Substitutions in an antibody Fv modelled against a DUF2535 family protein

The target was a DUF2535 family protein from Bacillaceae, possibly a single domain of it.

Target sequence: MLTKTIEFKSKYGRKVKISEVPVLKKDSPLYLRVNLRLHQFITKVMNHNEPKTIFSFREHLKRTTKWSEYEEIYQSEELKNNA

The binder was an antibody Fv with a heavy chain (HC) and a light chain (LC).

Starting sequences: VH: EVQLQQSGPELVQPGASVKISCKTSGYTLTDDFYHWVKQSHGKSLEWIGGIGELFDFLSYKQSFKDKATLTVDKSSSTAYMELNSLTSEDSAVYYCATGFLEYWGQGTLVTVSA VL: DILLTQSPAILSVSPGERVSFSCRASQSVGNDLHWFQQRINGSPRLLIEYATTLQSGIPSRFSGSGSGTDFTLTINSVESEDIADYYCQQDDSLPLTFGSGTKLEIK

The site centred on a helical stretch of the target from Tyr31 to Met46, which mixed hydrophobic residues such as Leu32, Leu36 and Leu38 with basic Arg33, Arg37 and Lys44. Lys26 and the segment from Thr64 to Lys66 flanked it. Numbering ran sequentially along each chain, without an antibody scheme, and residues lacking an HC or LC label belong to the target.

Every structure and binding effect described here was computed, and none was measured. Each design was made from the best so far, called the reference, and compared with it. The starting Fv was the first reference.

1. With HC Gly99 to Tyr, the binder was expected to bind far less tightly. The glycine, in CDR-H3, had only grazed target Leu36 and Gln40, and the variant could not be placed reliably on the target. An aromatic ring probably needed more room than this position offered. The starting Fv remained the reference.

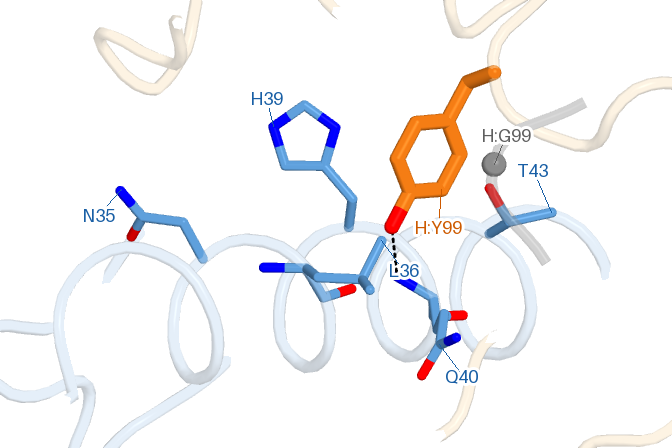
HC Gly99 to Tyr near target Leu36, His39 and Gln40, with the old side chain gray, the new one orange and target residues blue. Dashes in these pictures mark polar contacts in a single prediction; the text goes by what most predictions agree on, which may be fewer bonds.

2. A design combining HC Glu53 to Thr, HC Phe100 to Leu and LC Asn31 to Gly was set against the reference, and its predicted binding was superior. HC Phe100 had rested on target Gln40, whereas the leucine also reached Thr43 and Lys44, perhaps fitting the helix surface more closely. HC Thr53 merely brushed His39, LC Gly31 made no lasting contact, and HC Tyr27 left Met46. The credit could not be divided, and all three substitutions entered the new reference.

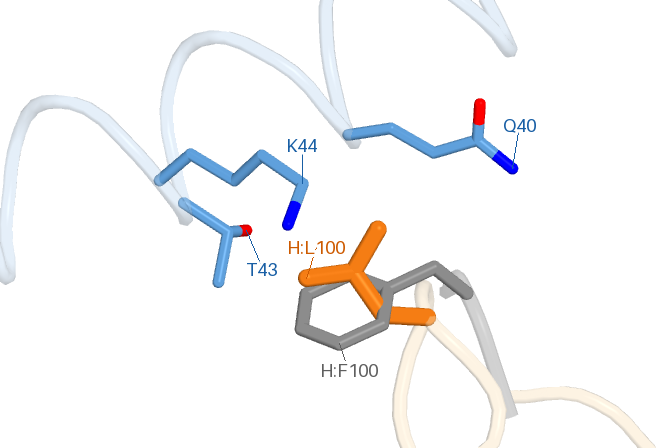
HC Phe100 to Leu beside target Gln40, Thr43 and Lys44.

3. The binder was changed by HC Phe55 to Leu, and the model predicted enhanced binding. This CDR-H2 residue stayed against target Asn35, Leu38 and His39, but gave up Ile6, Ile42 and a backbone hydrogen bond with Asn35. Its neighbour HC Asp56 now lay against Tyr31 and hydrogen-bonded to it. The smaller hydrophobic side chain may have let the loop settle better. This design became the reference.

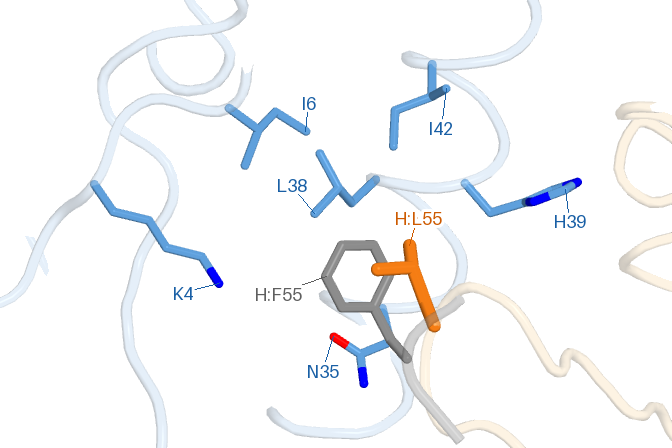
HC Phe55 to Leu among target Asn35, Leu38, His39 and Ile42.

4. The HC Gly99 to Leu variant lost predicted affinity. The leucine pressed on target His39 and Gln40, which glycine had hardly touched, and CDR-H2 rearranged its contacts. HC Leu54 reached Ile42 and HC Leu55 gained backbone hydrogen bonds, while HC Asp56 lost its Lys26 salt bridge and Tyr31 hydrogen bond. Added bulk here seemed to disturb the fit nearby, and the glycine was kept.

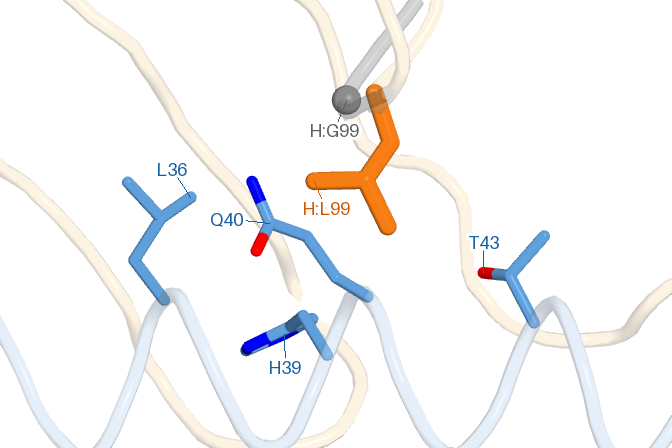
HC Gly99 to Leu beside target Leu36, His39, Gln40 and Thr43.

5. When HC Thr53 to Glu, HC Leu100 to Phe and LC Asp92 to Asn were made together, computed binding went down sharply. No dependable complex emerged. The HC substitutions restored residues that the starting Fv had accommodated, which cast suspicion on LC Asn92, since an amide could not reproduce the aspartate's salt bridge with target Arg33. That substitution was not tested alone, however, and the reference stood.

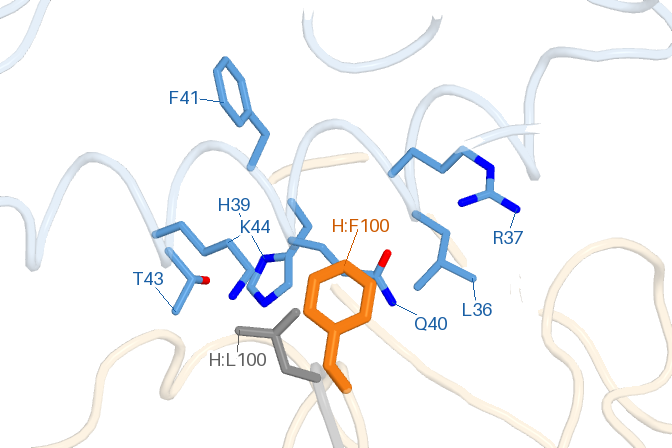
HC Leu100 to Phe, overlaid on the reference pose, near target Gln40, Thr43 and Lys44.

6. With HC Asp56 to Gln, HC Leu100 to His and LC Ser93 to Lys, much weaker binding was expected. The Fv shifted on the target. Neutral HC Gln56 only skimmed Lys26 and Tyr31, where the aspartate had bonded to both, and HC His100 held Gln40 but not Thr43 or Lys44. LC Lys93 found no stable partner and added positive charge facing a basic site. Any of these could have contributed, and none was kept.

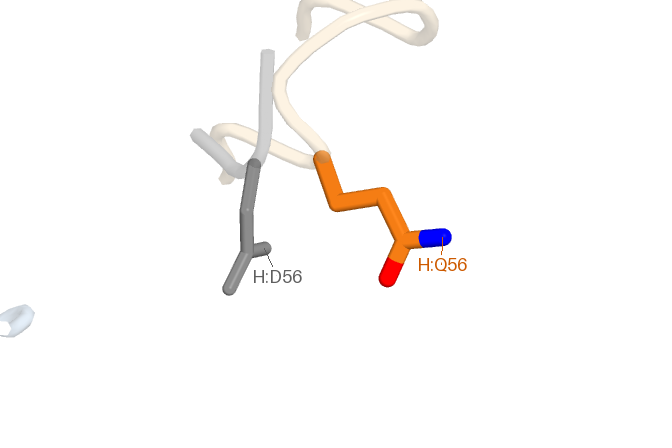
HC Asp56 to Gln, with the earlier binder overlaid on the new pose and no target residue near enough to show.

7. Against the reference, the HC Leu55 to Asn variant was predicted to be far inferior. The asparagine hydrogen-bonded to target Lys4 and Asn35 but abandoned the leucine's seat on Leu38 and His39. The binder moved, and HC Asp56 lost Lys26 and Tyr31. New polar bonds apparently could not replace a nonpolar side chain on this patch, so the leucine stayed.

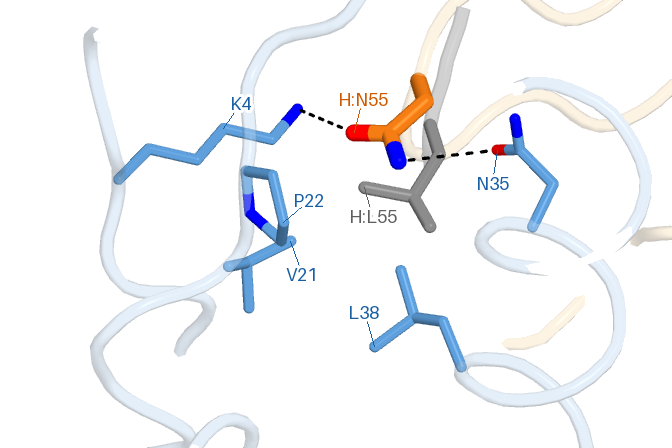
HC Leu55 to Asn near target Lys4, Asn35 and Leu38, with the earlier binder overlaid on the new pose.

8. HC Gly99 to Tyr was made again, now in the current reference, and severe impairment of binding was predicted. The glycine had sat just within reach of target Leu36, His39 and Gln40, and with tyrosine the model again found no trustworthy placement. The intervening substitutions had evidently opened no space for a ring, and it was dropped.

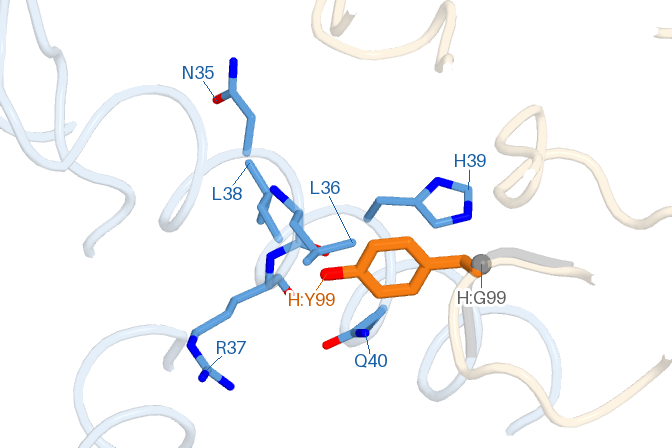
HC Gly99 to Tyr, overlaid on the reference pose, beside target Leu36, His39 and Gln40.

9. The HC Phe33 to Asn variant lost much of its predicted affinity. The CDR-H1 phenylalanine had covered target Leu36 and His39, and without it the binding arrangement became uncertain. A small amide was presumably a poor substitute for a broad nonpolar face at the centre of the site. The phenylalanine was retained.

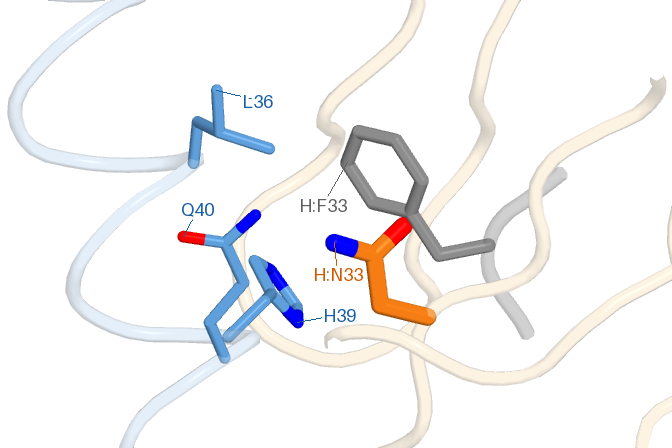
HC Phe33 to Asn facing target Leu36, His39 and Gln40.

10. When LC Asp32 to Leu was made, computed binding went up. This CDR-L1 position traded a salt bridge with target Arg37 for close contact with Arg37 and Thr65. LC Gly31 gained a backbone-to-backbone hydrogen bond with Thr64 and LC Tyr50 settled against Lys44, although LC Ser28 lost its backbone hydrogen bond with Lys66. Since LC Asp91 still paired with Arg37, covering the arginine's hydrocarbon stem may have been worth more than another acid. This design became the reference.

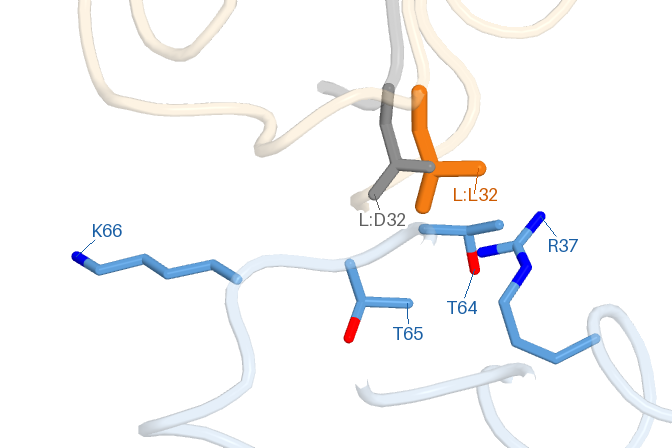
LC Asp32 to Leu beside target Arg37, Thr64, Thr65 and Lys66.

11. With LC Asp91 to Leu, the binder was expected to bind far less tightly. The CDR-L3 aspartate had made a salt bridge and a backbone hydrogen bond with target Arg37, and had also hydrogen-bonded to Gln40. The variant yielded no convincing complex. The same exchange had helped in design 10, but here it probably left Arg37 enclosed without a countercharge. The aspartate was kept.

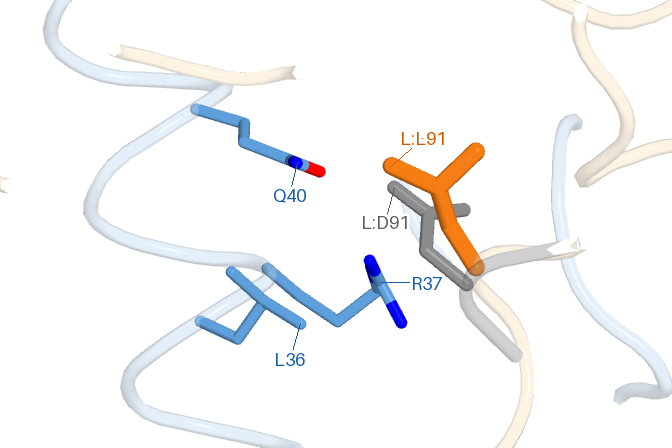
LC Asp91 to Leu, overlaid on the reference pose, near target Leu36, Arg37 and Gln40.

12. A design carrying HC His35 to Lys, LC Ser28 to Asp and LC Gly30 to Ala was computed to be inferior to the reference. LC Asp28 added a backbone hydrogen bond with target Lys66, LC Ala30 leaned on Thr65, and HC Tyr27 bonded to the Lys11 backbone. HC Lys35 remained marginal, near Leu36 and Gln40, while HC Leu55 lost Asn35 and HC Asp56 lost Tyr31. These mixed changes singled out no cause, and the set was discarded.

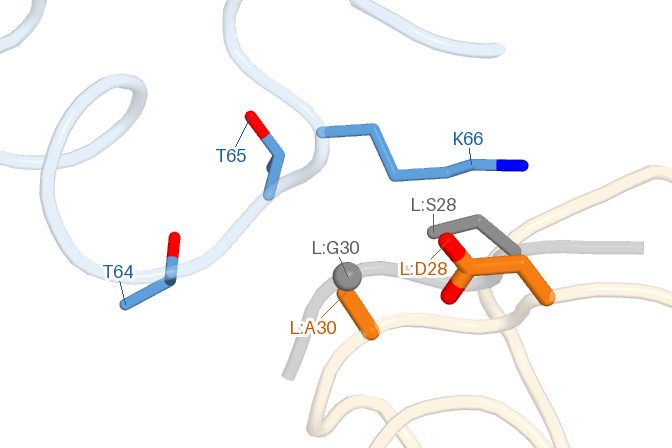
LC Gly30 to Ala and LC Ser28 to Asp along target Thr64, Thr65 and Lys66.

13. The binder was changed by HC Leu55 to Pro, with no net effect on predicted binding. Proline sat on target Asn35, Leu38 and His39 as leucine had, consistent with a preference for a compact nonpolar residue. HC Asp56 lost Lys26 and Tyr31 without an overall penalty, so that loss alone was a doubtful explanation for poorer designs. The reference kept leucine.

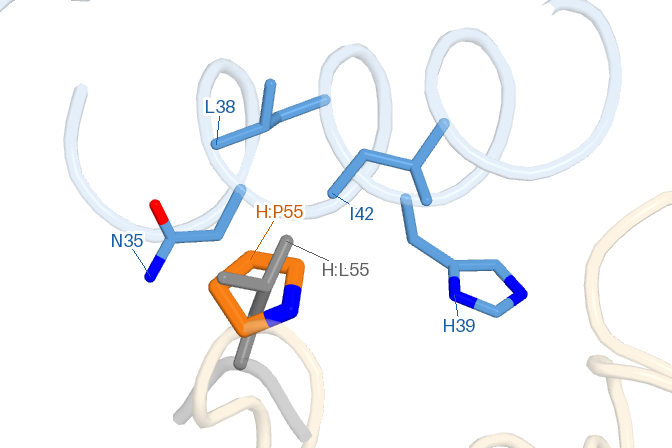
HC Leu55 to Pro against target Asn35, Leu38, His39 and Ile42.

14. The HC Leu29 to Phe variant roughly kept its predicted affinity. The leucine in CDR-H1 had touched target Met46, whereas the ring lay on Thr43, about a helical turn away. One peripheral contact seemed to compensate for the other, and the reference was unchanged.

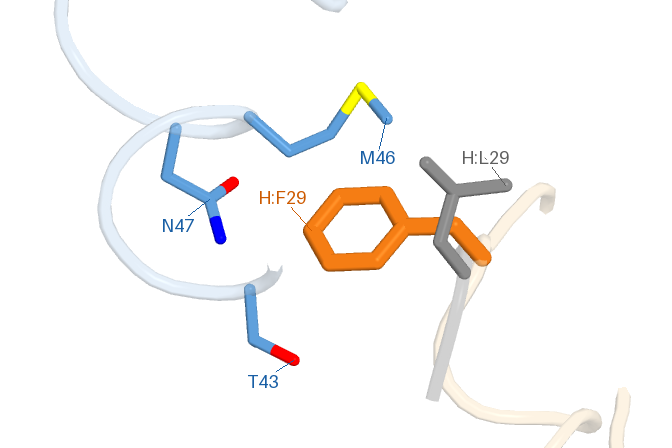
HC Leu29 to Phe near target Thr43, Met46 and Asn47.

15. When LC Gly31 to Tyr was made, computed binding stayed about level. The backbone hydrogen bond with target Thr64 survived, and the ring added contact with the same residue for no clear benefit. A bond between backbones needs no particular side chain, which may explain the tolerance. The reference kept glycine.

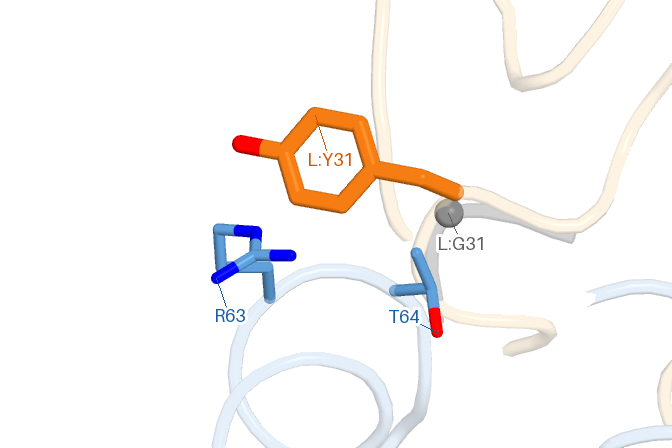
LC Gly31 to Tyr beside target Arg63 and Thr64.

16. With HC Asp31 to Asn, HC Leu100 to Phe and LC Leu32 to Glu, much weaker binding was expected. HC position 31 had no persistent contact either way. HC Phe100 only grazed target Gln40 and Lys44, whereas leucine had rested on Gln40 and Thr43. LC Glu32 formed a salt bridge with Arg37 and kept Thr65, yet the Fv shifted and HC Asp56 lost its hold on Tyr31 and Asn35. The result agreed with a preference for both leucines without isolating either, and the reference stood.

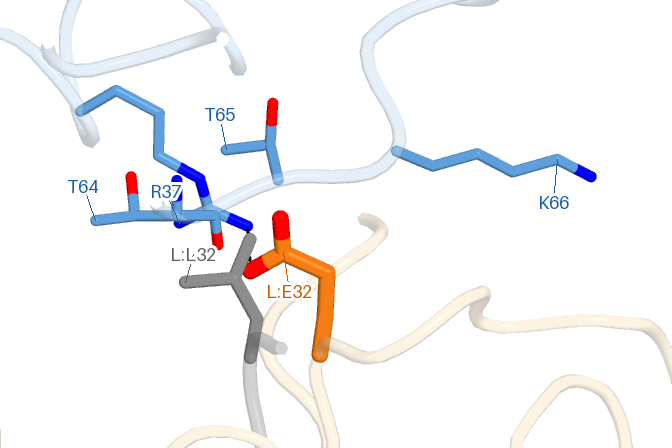
LC Leu32 to Glu beside target Arg37, Thr64, Thr65 and Lys66.

17. Set against the reference, the LC Asp92 to Gln variant was far inferior in predicted binding. The aspartate had held target Arg33 through a salt bridge and a backbone hydrogen bond, despite the like charge of nearby Glu69. Glutamine kept no regular contact, the binder changed position, and HC Asp56 lost Lys26 and Tyr31. Pairing with Arg33 apparently outweighed any repulsion, which supported the suspicion from design 5. The aspartate stayed.

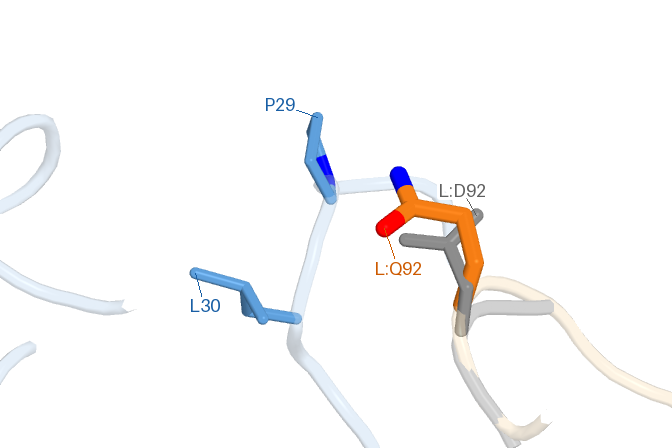
LC Asp92 to Gln near target Pro29 and Leu30, with the earlier binder overlaid on the new pose.

18. The binder was changed by HC Phe57 to Leu, LC Glu49 to Asp and LC Leu94 to Ile, and a large impairment of binding was predicted. HC position 57 moved from target Leu32 and Leu36 to the more polar Asn35 and His39. In the framework, the shorter LC Asp49 lost the Lys44 salt bridge. LC Ile94 still met target Leu32, while HC Asp56 lost Lys26 and Tyr31. The first two substitutions looked the likelier causes, though neither was isolated, and none was kept.

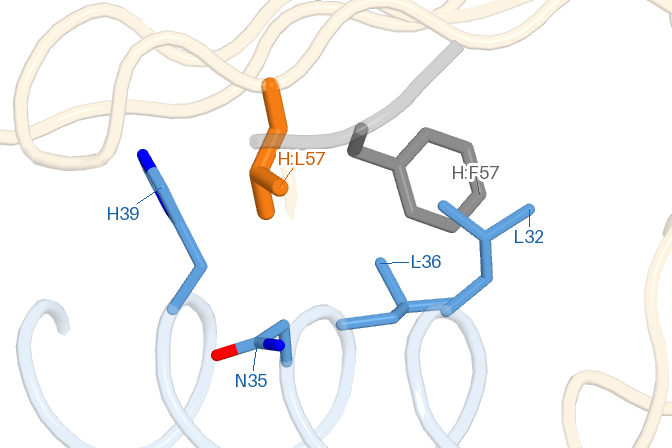
HC Phe57 to Leu near target Leu32, Asn35, Leu36 and His39.

Design 10 was the best overall, with a confidently modelled interface and far better predicted binding than the starting Fv. It carried HC Glu53 to Thr, HC Phe55 to Leu, HC Phe100 to Leu, LC Asn31 to Gly and LC Asp32 to Leu.

Final sequences: VH: EVQLQQSGPELVQPGASVKISCKTSGYTLTDDFYHWVKQSHGKSLEWIGGIGTLLDFLSYKQSFKDKATLTVDKSSSTAYMELNSLTSEDSAVYYCATGLLEYWGQGTLVTVSA VL: DILLTQSPAILSVSPGERVSFSCRASQSVGGLLHWFQQRINGSPRLLIEYATTLQSGIPSRFSGSGSGTDFTLTINSVESEDIADYYCQQDDSLPLTFGSGTKLEIK

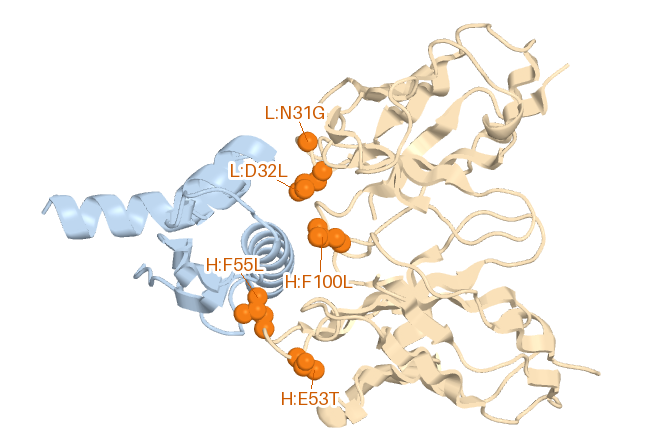
The final complex, with the target pale blue, the binder pale orange and side chains differing from the start shown as orange spheres.

Against this target, the predictions favored nonpolar cover for the central helix and well-placed acids for its arginines. The clearest requirements were the ring of HC Phe33 over target Leu36 and His39, a compact nonpolar residue such as leucine or proline at HC position 55, and glycine at HC position 99, whose backbone bonded to Gln40 in the final model. LC Asp91 and LC Asp92 supplied the favored partners for Arg37 and Arg33, while LC position 32 did better with leucine against Arg37 and Thr65 than with a further aspartate.

Support was less direct for HC Leu100 on Gln40 and Thr43, HC Phe57 on target Leu32 and Leu36, HC Asp56 at Lys26 and Tyr31, and LC Glu49 at Lys44, because these were changed only in combinations. HC position 29 and LC position 31 accepted aromatic rings without predicted gain. The predictions argued against bulk at HC position 99, asparagine at HC position 33 or 55, and removing the charge from either CDR-L3 aspartate that met an arginine.